Student: The target is a DUF4256 domain-containing protein from Facklamia hominis: MKVLAGETWPFAGLILLDCYQKAPKERESLCYDQTARLGRKKFPPVSSVLEELAHLGSDLLTPDQYLAIQALLPLDEKGSSWLLTPPAIRELGGALFGDYRYQTSFIYHNGTESYYKERGFRTYLLLTDWPKP

The starting binder is a nanobody, numbered sequentially along its chain: QVQLQESGGGLVQAGGSLRLSCAASGNTSGINIMGWYRQAPGKEREFVAGIFDSGSAFYADSVKGRFTISRDNAKNTVYLQMNSLKPEDTAVYYCAVDDDPDSGSRSEPDYWGQGTQVTVSS

Where does it sit?

Tutor: Every structure and outcome here is a computer prediction, with nothing measured. The site is mostly loops, including the target's R40 to P44 and E113 to K117, and is rich in lysine and arginine. The binder's I33, Y37, F47 and F58 gather around target F43, while its D53, D98 and D102 form salt bridges with target K117, K42 and R119, respectively.

Student: What does G35M do in CDR1?

Tutor: It is a predicted loss. Binder G35 only grazes target F43, and with methionine no reliable pose emerges. A long side chain may crowd that ring.

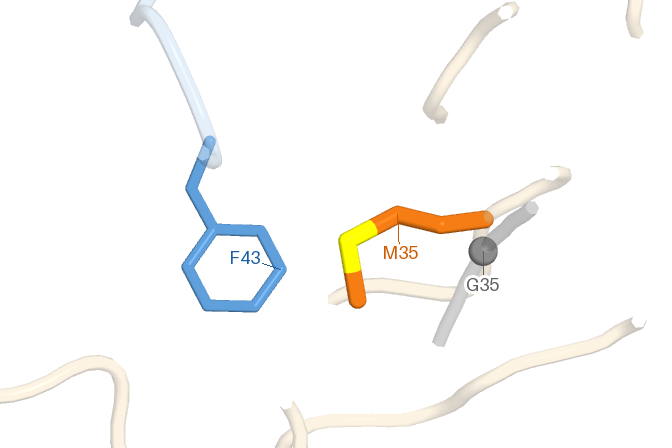
G35M beside target F43, with the old side chain gray, the new one orange and target residues blue. The close-ups each come from a single predicted structure, whose polar contacts are dashed; the description keeps to bonds found in a majority of the models.

Student: And G50I+S103Y+S107Q?

Tutor: This variant is a poorer predicted binder, with no dependable placement. In CDR3, S103 originally hydrogen-bonds to target R40 and Y115, and S107 brushes K41 and K42. G50, in CDR2, lies near target F43. All grow larger, so crowding is plausible.

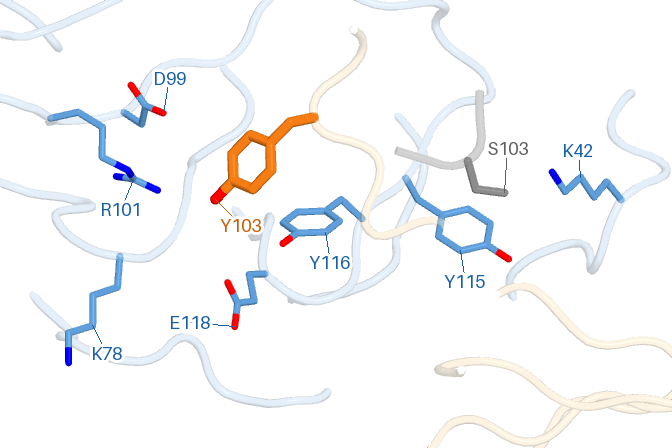
S103Y laid onto the earlier pose, near target K42, Y115 and Y116.

Student: How about N32I+S54T+P101Y?

Tutor: Together they are predicted to be damaging, and the pose becomes uncertain. Binder P101 had rested against target Y116, N32 had skimmed K117, and S54 had no stable partner. Losing proline could loosen CDR3, though its effect isn't isolated.

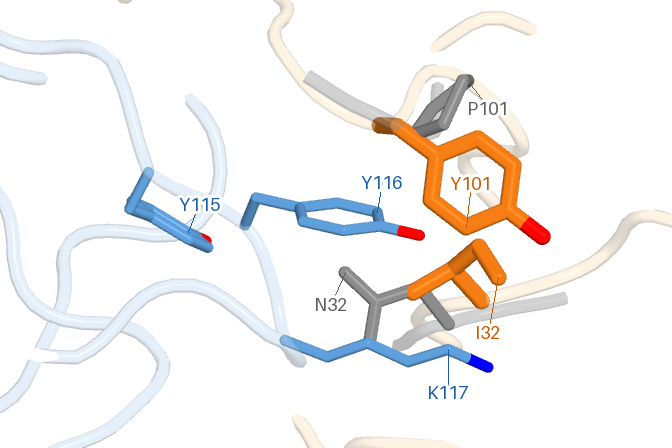
P101Y and N32I with target Y115, Y116 and K117.

Student: Next is E108M+P109L, in CDR3.

Tutor: A predicted loss, without a convincing complex. The variant removes an acid near target K42 and a rigid proline lying against K42 and F43. Either could matter.

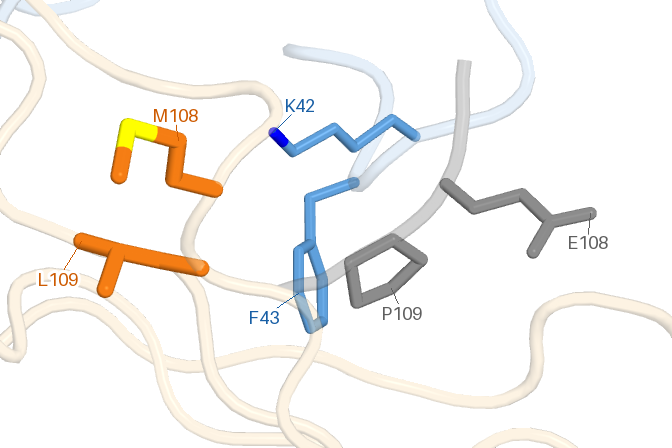
P109L and E108M laid onto the earlier pose, beside target K42 and F43.

Student: What happens with S56G+R106L?

Tutor: Predicted binding falls, and the nanobody has no clear placement. Its S56 and R106 make only glancing contact with target K25 and K42, respectively, so the contacts don't explain this.

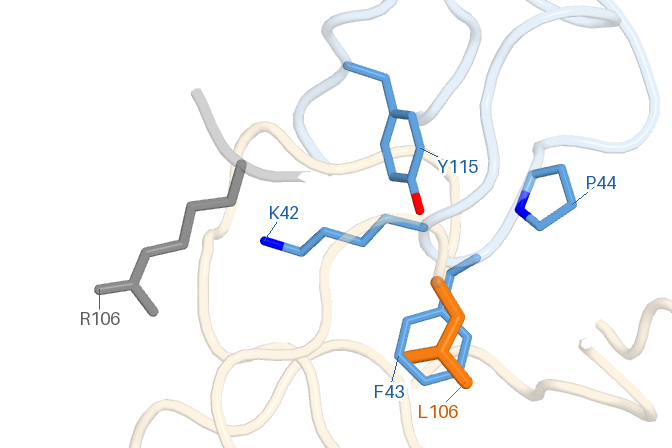
R106L laid onto the earlier pose, with target K42, F43, P44 and Y115.

Student: And I33V+G50R+A96S?

Tutor: That gives a poorer predicted binder, with no trustworthy pose. All these binder positions border target F43, and I33 also meets Y115. A bulky, charged arginine seems ill suited there, but it doesn't come alone.

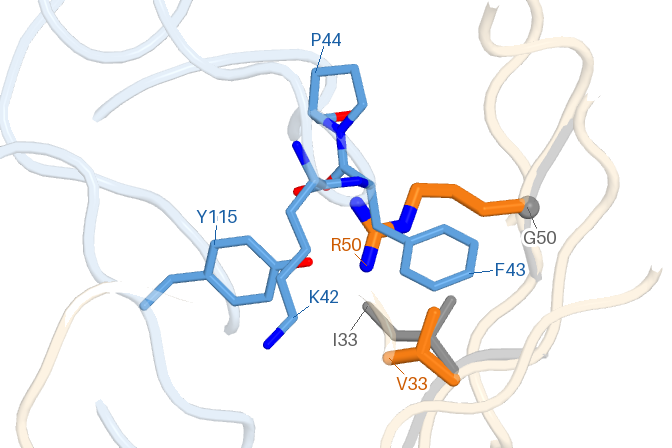
I33V and G50R laid onto the earlier pose, near target F43 and Y115.

Student: What about S54D, in CDR2?

Tutor: It is a predicted gain. Serine had no lasting contact, whereas aspartate forms a salt bridge with target K25, probably the source of the benefit. Binder D102 also adds a backbone hydrogen bond with target Y115. This becomes the parent sequence, on which further edits are made.

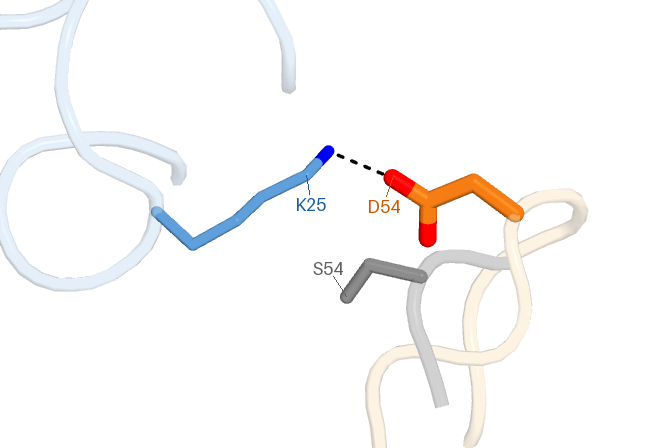
S54D beside target K25.

Student: How does D53T+D110L fare?

Tutor: It is predicted to be damaging. Binder position 53 loses its salt bridge with target K117, although D54 picks one up, and position 110 loses a faint contact with K42. Some contacts with target Y115 and S29 also go. Removing acids may be costly against such a basic surface.

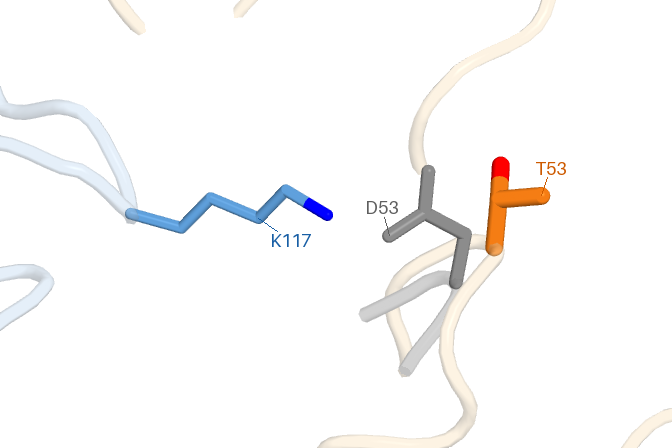
D53T beside target K117.

Student: And P101L?

Tutor: A predicted loss. In this parent sequence, P101 lies against target Y115 and its backbone hydrogen-bonds to R40. Leucine keeps the packing but drops that bond, and binder D102 stops packing against Y115. Proline probably holds the loop in a useful shape.

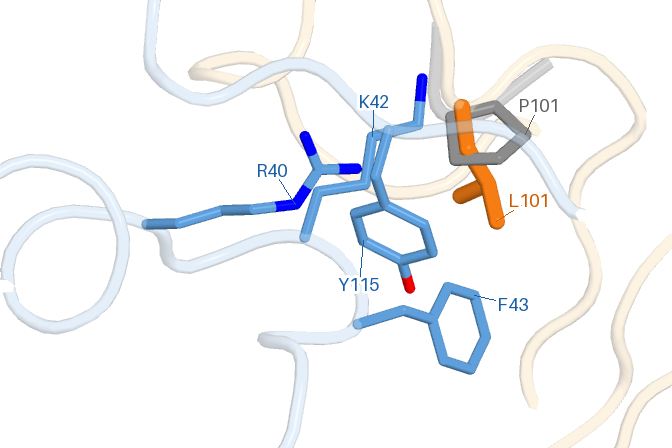
P101L with target R40, K42, F43 and Y115.

Student: What does F52Q do in CDR2?

Tutor: It is predicted to be tolerated, with little change. Phenylalanine's packing against target S29 and Y115 gives way to a hydrogen bond with S29, apparently an even trade. The parent sequence stays.

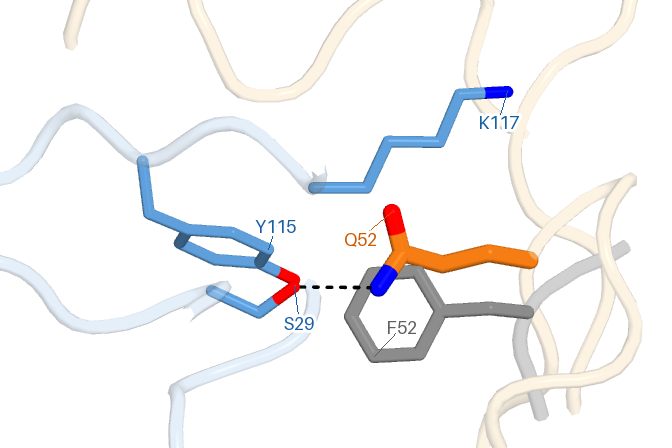
F52Q with target S29, Y115 and K117.

Student: And R106H?

Tutor: The prediction is about level. Histidine lies against target E113, as arginine does, and adds a hydrogen bond to the G39 backbone. That brings no evident benefit, and the edit isn't kept.

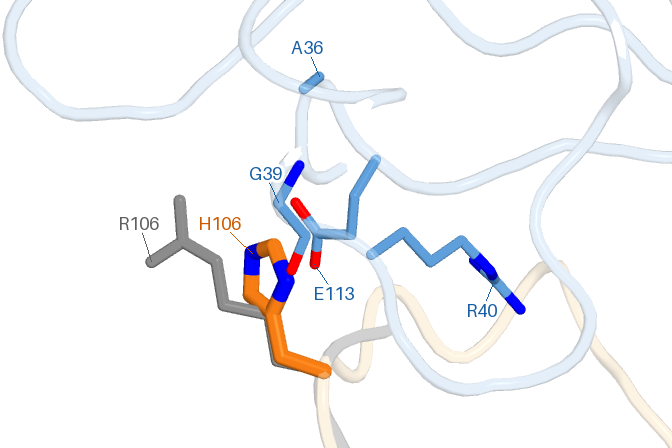
R106H with target G39, R40 and E113.

Student: What about D54Y?

Tutor: It makes a poorer predicted binder. Tyrosine rests against target K25 and K117 and hydrogen-bonds to S29, but the K25 salt bridge is gone, as is binder D102's packing against Y115. Charge appears to matter more here than extra surface.

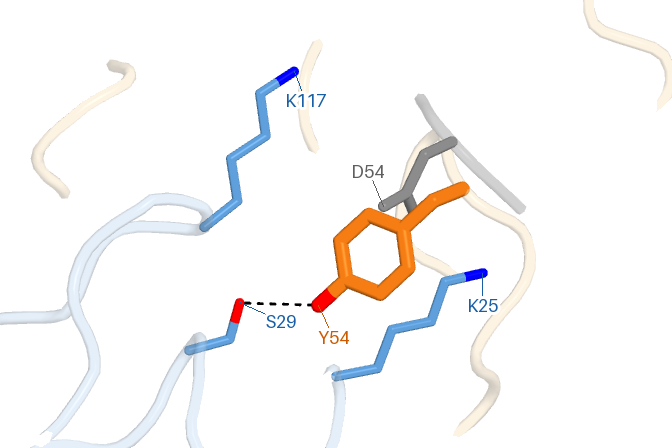
D54Y with target K25, S29 and K117.

Student: And S105E, in CDR3?

Tutor: It is predicted to be tolerated, without gain, and is left behind. Serine sits against target E113, while glutamate hardly reaches it. This acid finds no positive partner.

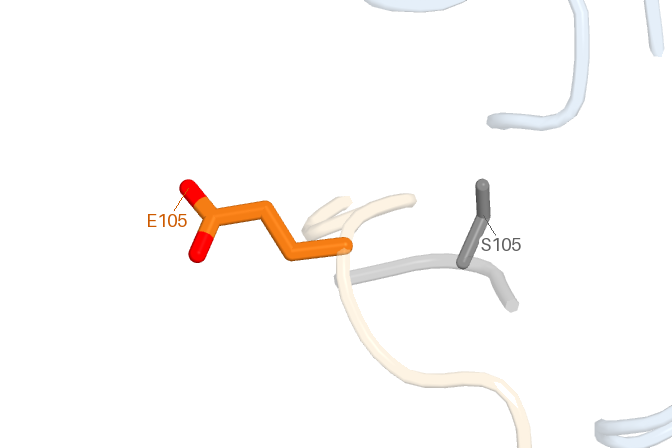
S105E, with the old binder laid onto the new pose and no target residue close enough to draw.

Student: How does F52Q+S103D+S107N do?

Tutor: It is a large predicted gain and becomes the parent sequence. Where serine only brushed target K42, binder N107 hydrogen-bonds to the backbone of G39, K41 and K42 and nestles against R40 and K41. Binder Q52 bonds to S29, F58 gains packing against P44, and D103, like the serine before it, just grazes K42. Since F52Q alone is neutral, the contacts point to asparagine's amide, but S107N is never separated from S103D.

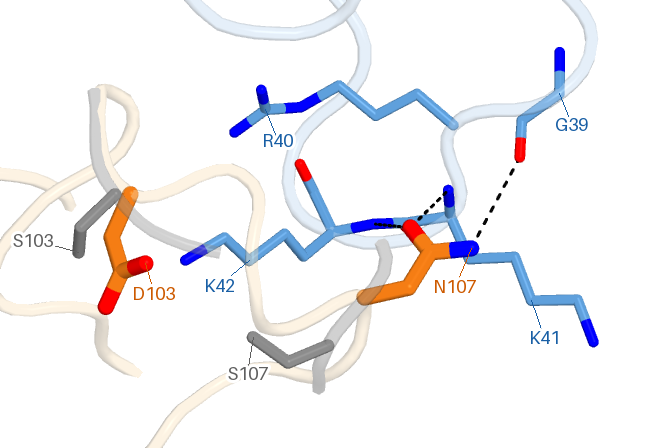
S107N and S103D with target G39, R40, K41 and K42.

Student: What about I33V+D54G+D102L?

Tutor: A large predicted loss, leaving no credible pose. Binder I33 had met target F43, and D54 had paired with K25. D102 had hydrogen-bonded to N110, S114 and Y115 and formed a salt bridge with R119. Leucine's side chain can make none of those polar contacts.

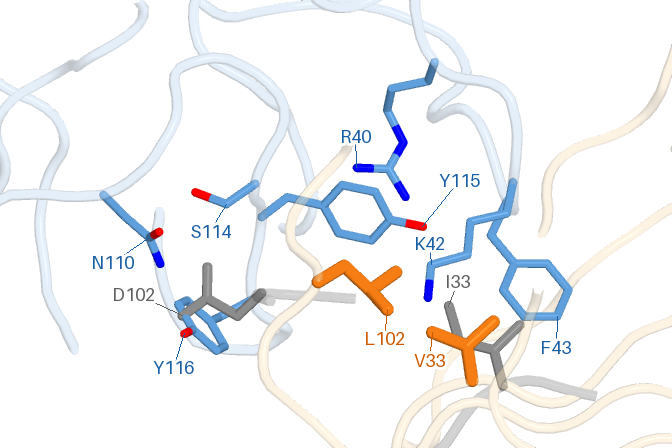
D102L and I33V with target residues including F43, N110, S114 and Y115.

Student: And I33V alone?

Tutor: It is predicted to be tolerated, with no real change, and isn't kept. Valine still lies against target F43. The preceding loss therefore probably comes from D54G, D102L or both.

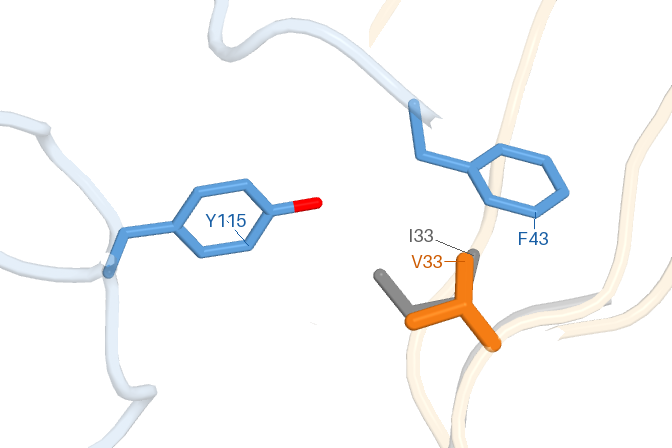
I33V with target F43 and Y115.

Student: What does D110R do?

Tutor: Predicted binding holds about steady, and the parent sequence stays. Neither side chain keeps a contact with the target, which may be why reversing this CDR3 charge matters so little.

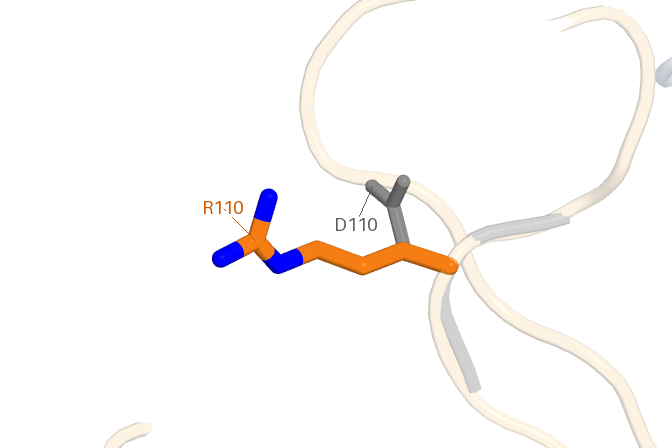
D110R, with no target residue close enough to draw.

Student: And G30S+S56Y?

Tutor: This is a better predicted binder, and both edits are kept. In CDR2, a serine that skimmed target K25 becomes a tyrosine resting against S29, though binder F58 loses its packing against P44. Position 30, in CDR1, has no stable contact either way. The tyrosine is the likelier contributor, but neither edit is tried alone.

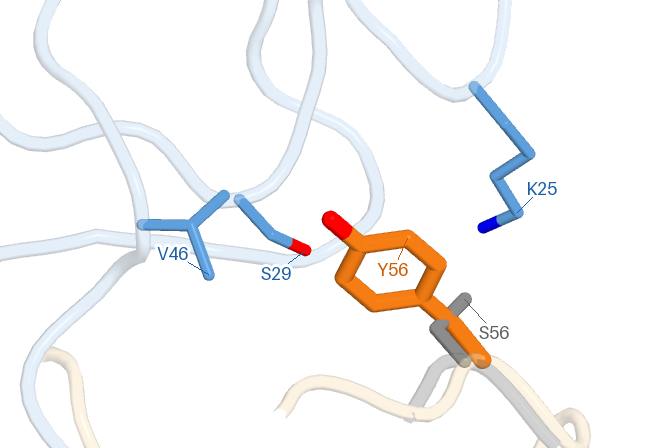
S56Y with target K25, S29 and V46.

Student: Which design comes out best overall?

Tutor: The one carrying G30S+F52Q+S54D+S56Y+S103D+S107N, a large predicted gain over the start, with a confidently modelled interface: QVQLQESGGGLVQAGGSLRLSCAASGNTSSINIMGWYRQAPGKEREFVAGIQDDGYAFYADSVKGRFTISRDNAKNTVYLQMNSLKPEDTAVYYCAVDDDPDDGSRNEPDYWGQGTQVTVSS

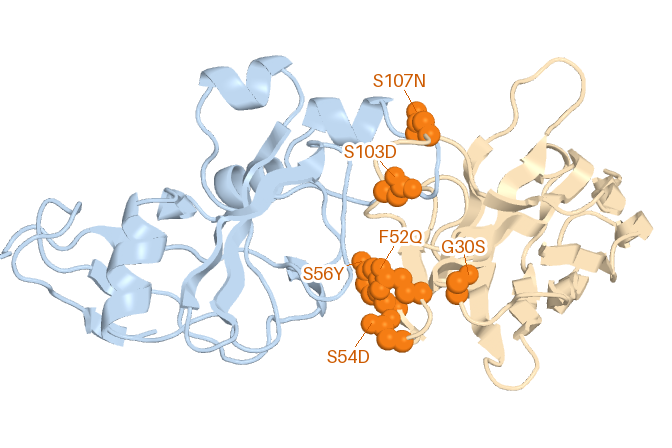
The final complex, with the target pale blue, the binder pale orange and side chains that differ from the start as orange spheres.

Student: So what does this target want from a binder?

Tutor: The predictions favor a hydrophobic cradle for target F43, with acids placed against the surrounding positive charges. The cradle includes binder Y37, F47, F58, P109 and isoleucine or valine at 33. The acids are D53 for target K117, D54 for K25, D98 for K42 and D102 for R119.

In CDR3, they favor proline at 101 and, together, aspartate at 103 and asparagine at 107, whose amide suits the target's exposed loop backbone. In CDR2, position 52 accepts phenylalanine or glutamine, and tyrosine at 56 appears to suit target S29. Binder positions 105, 106 and 110 tolerate the single edits tried.

They argue against removing the paired acids, replacing the prolines at 101 and 109, or adding bulk at glycines 35 and 50 beside target F43, although only positions 35, 54 and 101 support those warnings with single edits.